# Side-chain swaps in a minibinder against a zinc ribbon domain-containing protein

The target is a zinc ribbon domain-containing protein.

Target sequence: MAEGRCYVCNQIFTAKDRDAVIDKIVEHMMAPAPEGHHGWLWGDAMQTKNTFEKCPVCGAALGHLYAKCPNCGADLIEQYARKTASAYIH

Starting minibinder sequence: PVHIDLRNVHLRFIDEFYVSTTDEDEIKAEVARRLGLSPGAEMDTEPLGRNRFFIFIRDDNGRRYVVNVERDFISGRSELNIFLVQ

Predicted structure:
């Protein structure tokens, strides 16, 4: 069993392994307020101004802040949540 | 009301600046000044937490903006990031 914490609200998640914990945290963060943090994630992404220079799924160059990759359609806010959740847990 | 669907949006960065206030009305006035908004422009706020909120803007030309505001109540300063909705 693995355990991780949402860095925004400190809710604890447990799952069979690290990847499954990250999946739960991302699903939680992508939900709208108050159950999740979708607006908060957007605010955090806006402060970085350039969350991804290239799409983490398809590699296309990104010049602006997109909700979805203009080349492959990947949800870039979800990818941002995954990146930040992964960095926060072991 | 100004509606912006953050699930399907494309934002172009416009400007980042700081203001020496945490007061919402003062922050909105400075944004209006910086963007040259007319009295007919619409502004709506969406709270994101104690320290953060969005300002959603539609100007008289139909252009839409999202402003991310982060207030620091300790320093009395706020950071603003302005994006144009494409």
């Amino acid at each position: 069993m693995a355990e991780g914490r949402c860095y925004v609200c400190n809710q604890i998640f447990t799952a069979k392994d690290r990847d499954a914990v990250i999946d739960k945290i991302v699903e939680h963060m992508m939900a709208p307020a108050p159950e999740g943090h979708h607006g908060w994630l957007w605010g955090d992404a806006m402060q970085t101004k350039n969350t991804f220079e290239k799409c983490p799924v398809c590699g296309a160059a990104l010049g602006h802040l997109y909700a979805k990759c203009p080349n492959c359609g990947a949800d870039l806010i979800e990818q941002y949540a995954r990146k930040t959740a992964s960095a926060y847990i072991h | 009301p100004v509606h912006i669907d953050l699930r399907n949006v494309h934002l172009r960065f416009i400007d980042e600046f700081y203001v020496s206030t945490t007061d919402e009305d003062e922050i909105k006035a400075e944004v209006a000044r910086r963007l040259g908004l007319s009295p007919g422009a619409e502004m709506d706020t969406e709270p994101l937490g104690r320290n953060r909120f969005f300002i959603f803007i539609r100007d008289d030309n139909g252009r839409r903006y999202v402003v991310n505001v982060e207030r620091d109540f300790i320093s009395g300063r706020s950071e603003l990031n302005i994006f144009l909705v494409q």

All structures here, and every verdict on whether a swap strengthens, weakens or maintains binding, are computed rather than measured.

## Methionine in place of Phe13

Methionine in place of Phe13, on the binder's first strand, is predicted to diminish binding. The phenylalanine ring rests against target Lys49, whereas methionine finds no lasting partner. Binder Glu16 also stops packing against Lys49, and binder Val66 loses touch with target Met46. A rigid ring may support this patch better than a flexible chain does. The starting design remains the parent, the design on which the next swap is made.

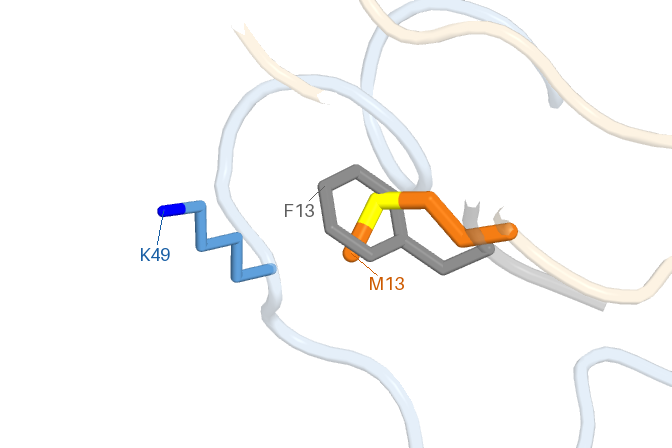
Methionine (orange) in place of binder Phe13 (gray), with target Lys49 in blue. Here and below, any dashes link polar atoms that lie close in one sampled model; the text counts only contacts that most of the models share.

## Isoleucine in place of Val9

The mutant with isoleucine in place of Val9, in the loop before the first strand, ranks worse than the parent. The main-chain hydrogen bond with target Ala67 survives, but valine's contact with target Trp42 does not. Isoleucine is only one carbon larger, which suggests a close fit where shape matters more than added hydrophobicity. Valine stays.

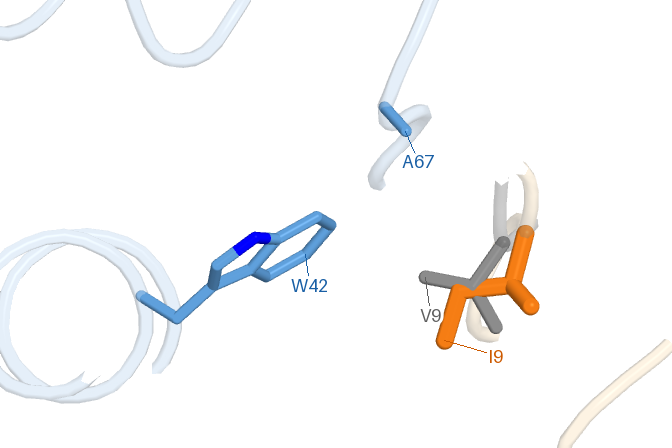
Isoleucine in place of binder Val9, with target Trp42 and Ala67.

## Histidine in place of Glu16

Histidine in place of Glu16, on the first strand, leaves predicted binding about the same. Histidine still lies against target Lys49 but gives up glutamate's salt bridge to it. Elsewhere, binder Glu70 loses its hydrogen bond to target Gln47. The charge pair seems dispensable when another side chain covers the lysine. The parent is unchanged.

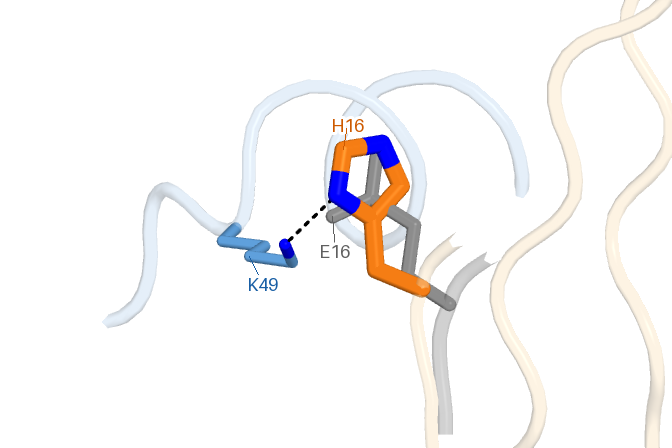
Histidine in place of binder Glu16, shown with target Lys49.

## Methionine in place of Glu70

On the fourth strand, methionine in place of Glu70 is predicted to boost binding. Glutamate forms a hydrogen bond with target Gln47, and methionine packs against that residue instead. A plausible reading is that the hydrogen bond poorly repays the cost of stripping water from a carboxylate, a cost that methionine avoids. This mutant becomes the parent.

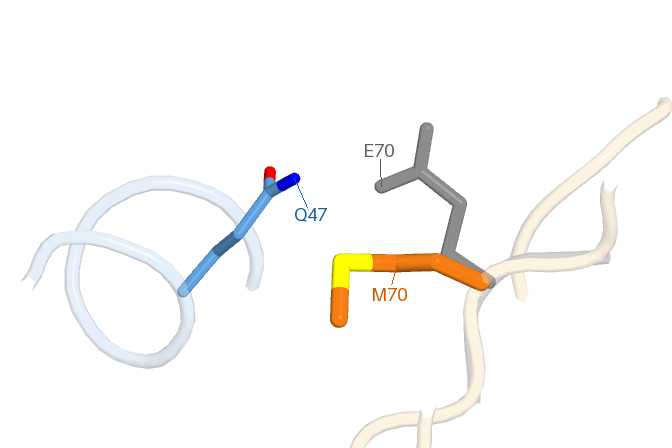
Methionine in place of binder Glu70, with target Gln47.

## Methionine in place of Leu11

With methionine in place of Leu11, on the first strand, the mutant ranks about level with the parent. Both residues touch target Trp42 and form a backbone hydrogen bond with target Leu65. The side chain trades its contact with Leu65 for one with target Met46, apparently an even exchange of hydrophobic surface. Leucine is kept.

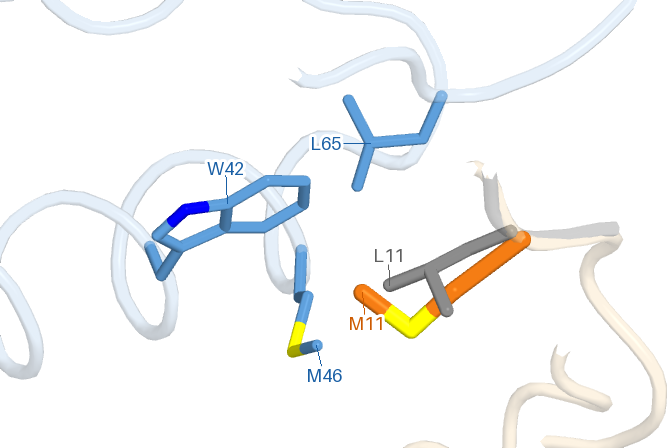
Methionine in place of binder Leu11, with target Trp42, Met46 and Leu65.

## Phenylalanine in place of Val9

Phenylalanine in place of Val9, in the binder loop, is computed to be strongly unfavorable. Valine sits against target Trp42 and pairs its backbone with target Ala67. The mutant cannot be placed reliably on the target, so its contacts are unknown. Together with the isoleucine result, this suggests there is little room for anything larger than valine. The swap is dropped.

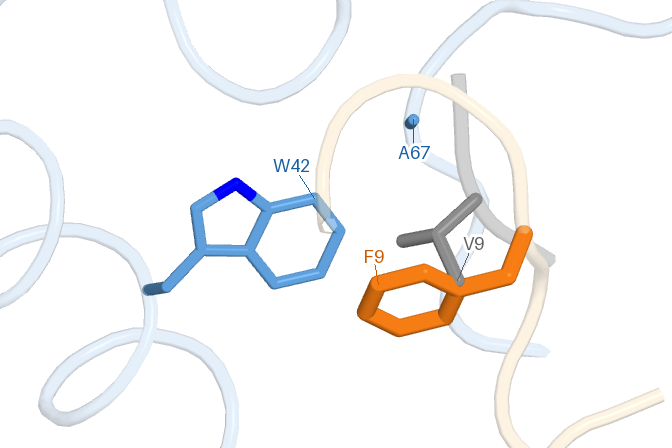
Phenylalanine in place of binder Val9, with target Trp42 and Ala67.

## Phenylalanine in place of Leu11

Phenylalanine in place of Leu11 is computed to be roughly neutral. This first-strand position keeps its packing against target Trp42 and Leu65 and its backbone bond to Leu65, and the ring also reaches target Met46. Next door, binder His10 loses its hydrogen bond to target His64. The site appears to accept several large hydrophobic side chains without a clear preference, and the parent retains leucine.

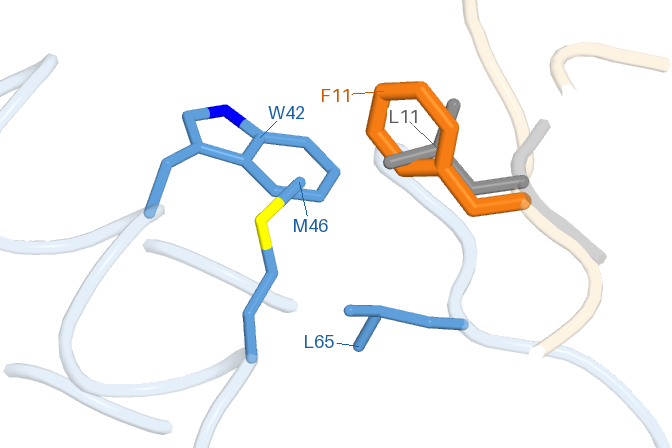
Phenylalanine in place of binder Leu11, shown with target Trp42, Met46 and Leu65.

## Glutamine in place of Arg12

Glutamine in place of Arg12, on the first strand, makes little difference to predicted binding. Glutamine leans on target His64 as arginine does, so the contact does not seem to need a positive charge. The swap is not carried forward.

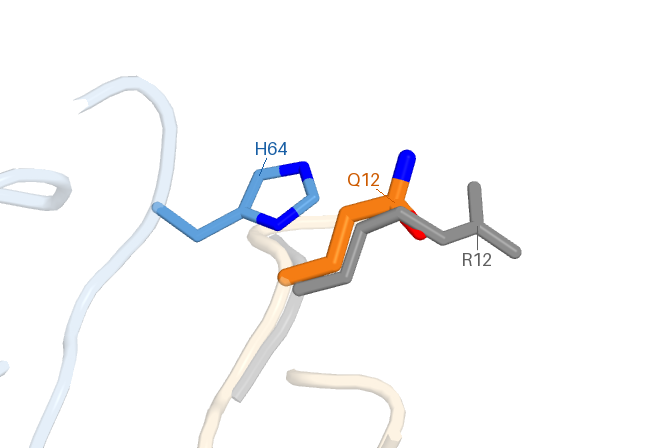
Glutamine in place of binder Arg12, with target His64.

## Tyrosine in place of Phe54

The mutant carrying tyrosine in place of Phe54, on the third strand, ranks far worse. Phenylalanine lies across a helical surface of the target formed by Gly39, Trp42, Gly43 and Met46. Tyrosine adds hydrogen bonds to the backbone at Gly39 and Gly43 but loses contact with Trp42.

Glycines let a ring come very close to a helix, so the extra hydroxyl probably has to be accommodated by shifting the ring. The new hydrogen bonds do not appear to make up for that, and phenylalanine stays.

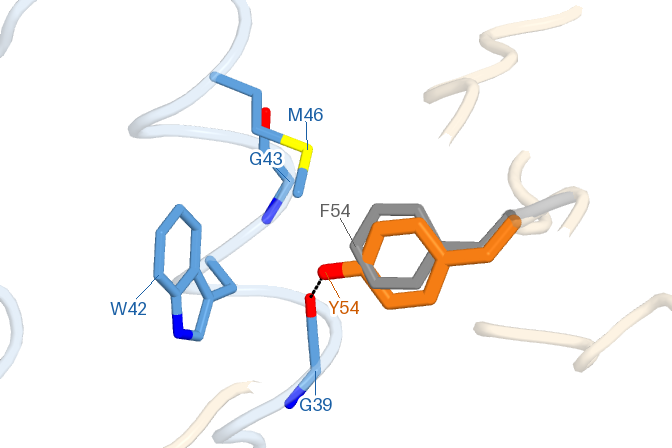
Tyrosine in place of binder Phe54, with target Gly39, Trp42, Gly43 and Met46.

## Leucine in place of His10

Leucine in place of His10, just before the first strand, is predicted to diminish binding. Leucine preserves the packing against target His64 and Tyr66, but its side chain cannot form histidine's hydrogen bond to His64. That missing polar interaction is a likely cause, and a new contact between binder Leu11 and target Met46 does not offset the loss. The parent stands.

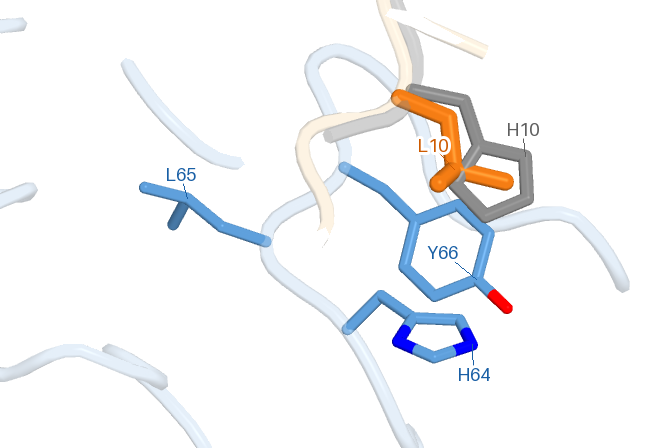
Leucine in place of binder His10, with target His64, Leu65 and Tyr66.

## Tryptophan in place of Asn81

On the fifth strand, tryptophan in place of Asn81 is computed to be favorable. Asparagine only grazes target Met46 and Gln47, while the much larger indole settles against Gln47. Binder Met70 loses its own contact with that glutamine, so tryptophan may be taking over the job with a broader surface. The new parent carries both Met70 and Trp81.

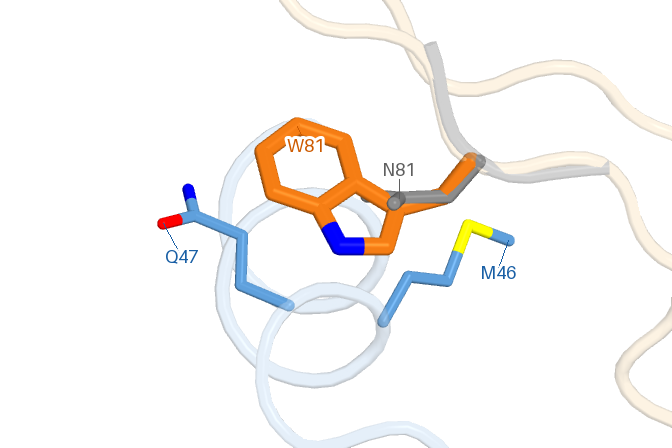
Tryptophan in place of binder Asn81, with target Met46 and Gln47.

## Glycine in place of Arg12

Glycine in place of Arg12 is predicted to diminish binding sharply. Arginine rests against target His64, which glycine hardly reaches. Since glutamine is tolerated, the likely problem is the missing side chain rather than the missing charge. Glycine's flexibility may also loosen the first strand beside the backbone bond between binder Leu11 and target Leu65. Arginine is retained.

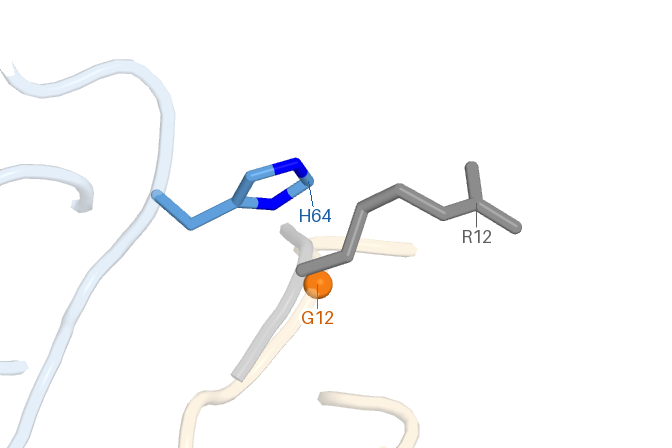
Glycine in place of binder Arg12, shown with target His64.

## Aspartate in place of His10

With aspartate in place of His10, in the binder loop, the mutant ranks better than the parent. Like histidine, aspartate hydrogen-bonds to target His64 and packs against His64 and Tyr66. Farther away, binder Trp81 gains a contact with target Lys49, and binder Gln86 gains one with His64.

The local contacts are unchanged and so do not explain the gain. A carboxylate may be a better partner for His64, or the binder may sit a little differently. Set beside the leucine mutant, the result points to a preference for hydrogen bonding here. Asp10 joins Met70 and Trp81 in the parent.

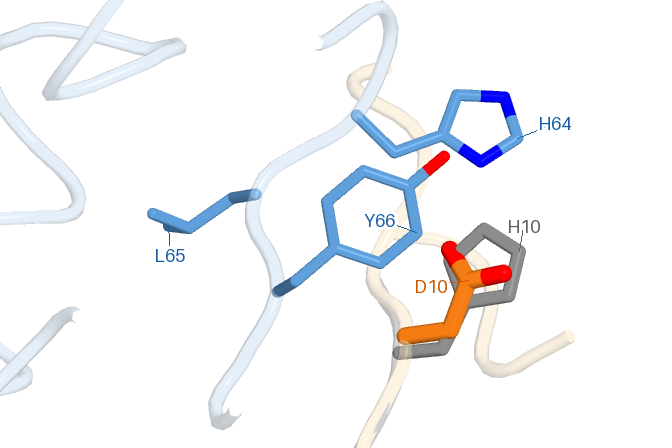
Aspartate in place of binder His10, with target His64, Leu65 and Tyr66.

## Alanine in place of Phe83

Alanine in place of Phe83, on the fifth strand, is computed to be highly unfavorable. The ring spans target Met46, Lys49 and Leu65, whereas alanine merely brushes Met46. Binder Leu11 and Trp81 pick up contacts with Met46, but binder Val9 parts from target Trp42, and binder Asp10 loses both its hydrogen bond and its packing with target His64. Removing the ring seems to leave a gap that unsettles the wider interface. The parent keeps phenylalanine.

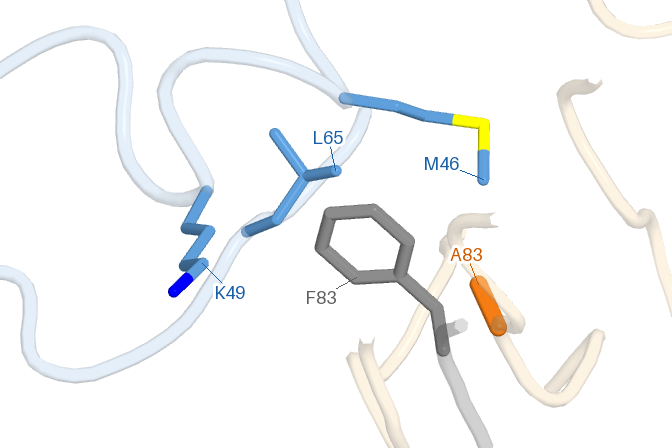
Alanine in place of binder Phe83, with target Met46, Lys49 and Leu65.

## Glutamate in place of Leu48

Glutamate in place of Leu48, in a binder loop, ranks about the same as the parent. It keeps leucine's contact with target Gly39, and adds packing against target Trp40 and a hydrogen bond to that residue's backbone. Binder Arg52 gains packing and a hydrogen bond at the backbone of target Gly43, while binder Arg7 loses touch with target His38. The added contacts bring no net predicted benefit, perhaps because partly burying a charge is costly. Leucine stays.

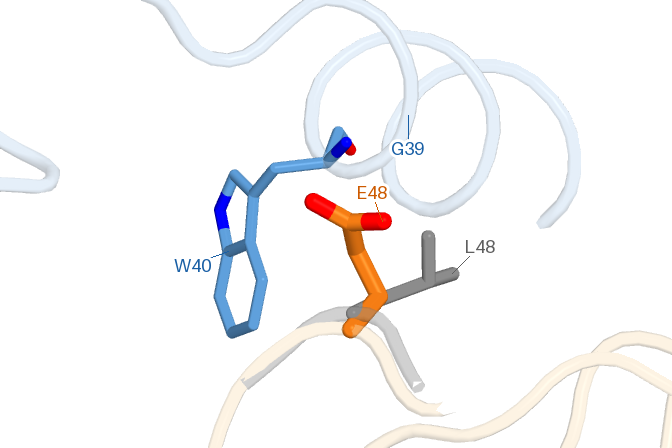
Glutamate in place of binder Leu48, with target Gly39 and Trp40.

## Glutamate in place of Arg12

Glutamate in place of Arg12, a charge reversal on the first strand, leaves predicted binding essentially unchanged. The contact with target His64 persists, and binder Arg52 gains a hydrogen bond to the backbone of target Gly43. Arginine, glutamine and glutamate rank alike while glycine falls far behind, which suggests that reach matters here and charge matters little. The swap is not adopted.

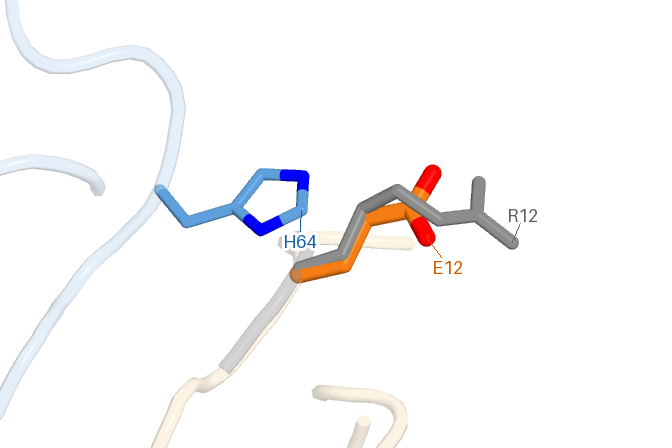
Glutamate in place of binder Arg12, with target His64.

## Proline in place of Glu16

Proline in place of Glu16, on the first strand, ranks far worse. Both the salt bridge and the packing with target Lys49 disappear, and proline makes no stable contact of its own. Binder Phe83 also loses Lys49, although binder Met70 regains target Gln47. Histidine is tolerated without the salt bridge, so the likelier causes are lost packing and a strand distorted by proline, which restricts the backbone and lacks an amide hydrogen. Glutamate is kept.

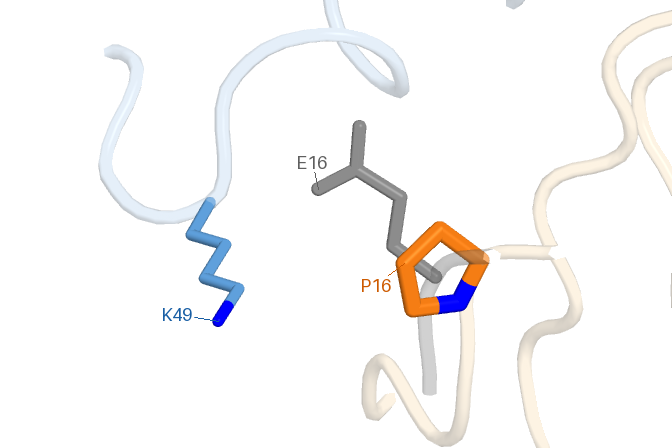
Proline in place of binder Glu16, shown with target Lys49.

## The final design

The best design carries aspartate in place of His10, methionine in place of Glu70 and tryptophan in place of Asn81. It ranks far better than the starting design, and its interface is predicted with confidence.

Final sequence: PVHIDLRNVDLRFIDEFYVSTTDEDEIKAEVARRLGLSPGAEMDTEPLGRNRFFIFIRDDNGRRYVVNVMRDFISGRSELWIFLVQ

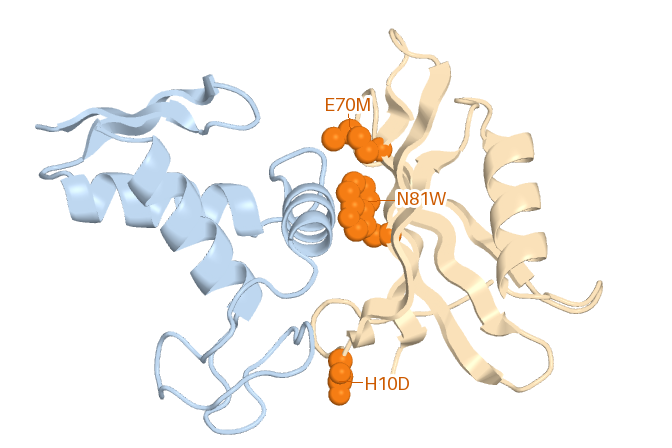
The whole final complex, with the target in pale blue, the binder in pale orange and the side chains of binder Asp10, Met70 and Trp81 as orange spheres.

## What this target wants from a binder

The predictions favor a hydrophobic center over target Trp42, Met46 and Leu65. Binder Phe54 and Phe83 appear to carry it, and both do best as phenylalanine among the residues tried. Binder position 11 accepts leucine, methionine or phenylalanine, while position 9 favors the small valine. The backbones at these positions hydrogen-bond to target Leu65 and Ala67, respectively.

Around target His64, the predictions favor a hydrogen-bonding residue at binder position 10, with aspartate ahead of histidine, and a side chain long enough to make contact at position 12, whatever its charge. Near target Gln47 they favor large, uncharged packing surfaces, supplied by binder Met70 and Trp81, though only the tryptophan touches it in the final model. Target Lys49 is best covered by binder Phe13 together with glutamate or histidine at position 16.

The predictions argue against enlarging binder Val9, adding a hydroxyl to Phe54, removing the ring of Phe13 or Phe83, making position 10 nonpolar, or putting glycine at position 12 or proline at position 16. Extra hydrogen bonds alone, as at positions 48 and 54, are not enough to boost predicted binding.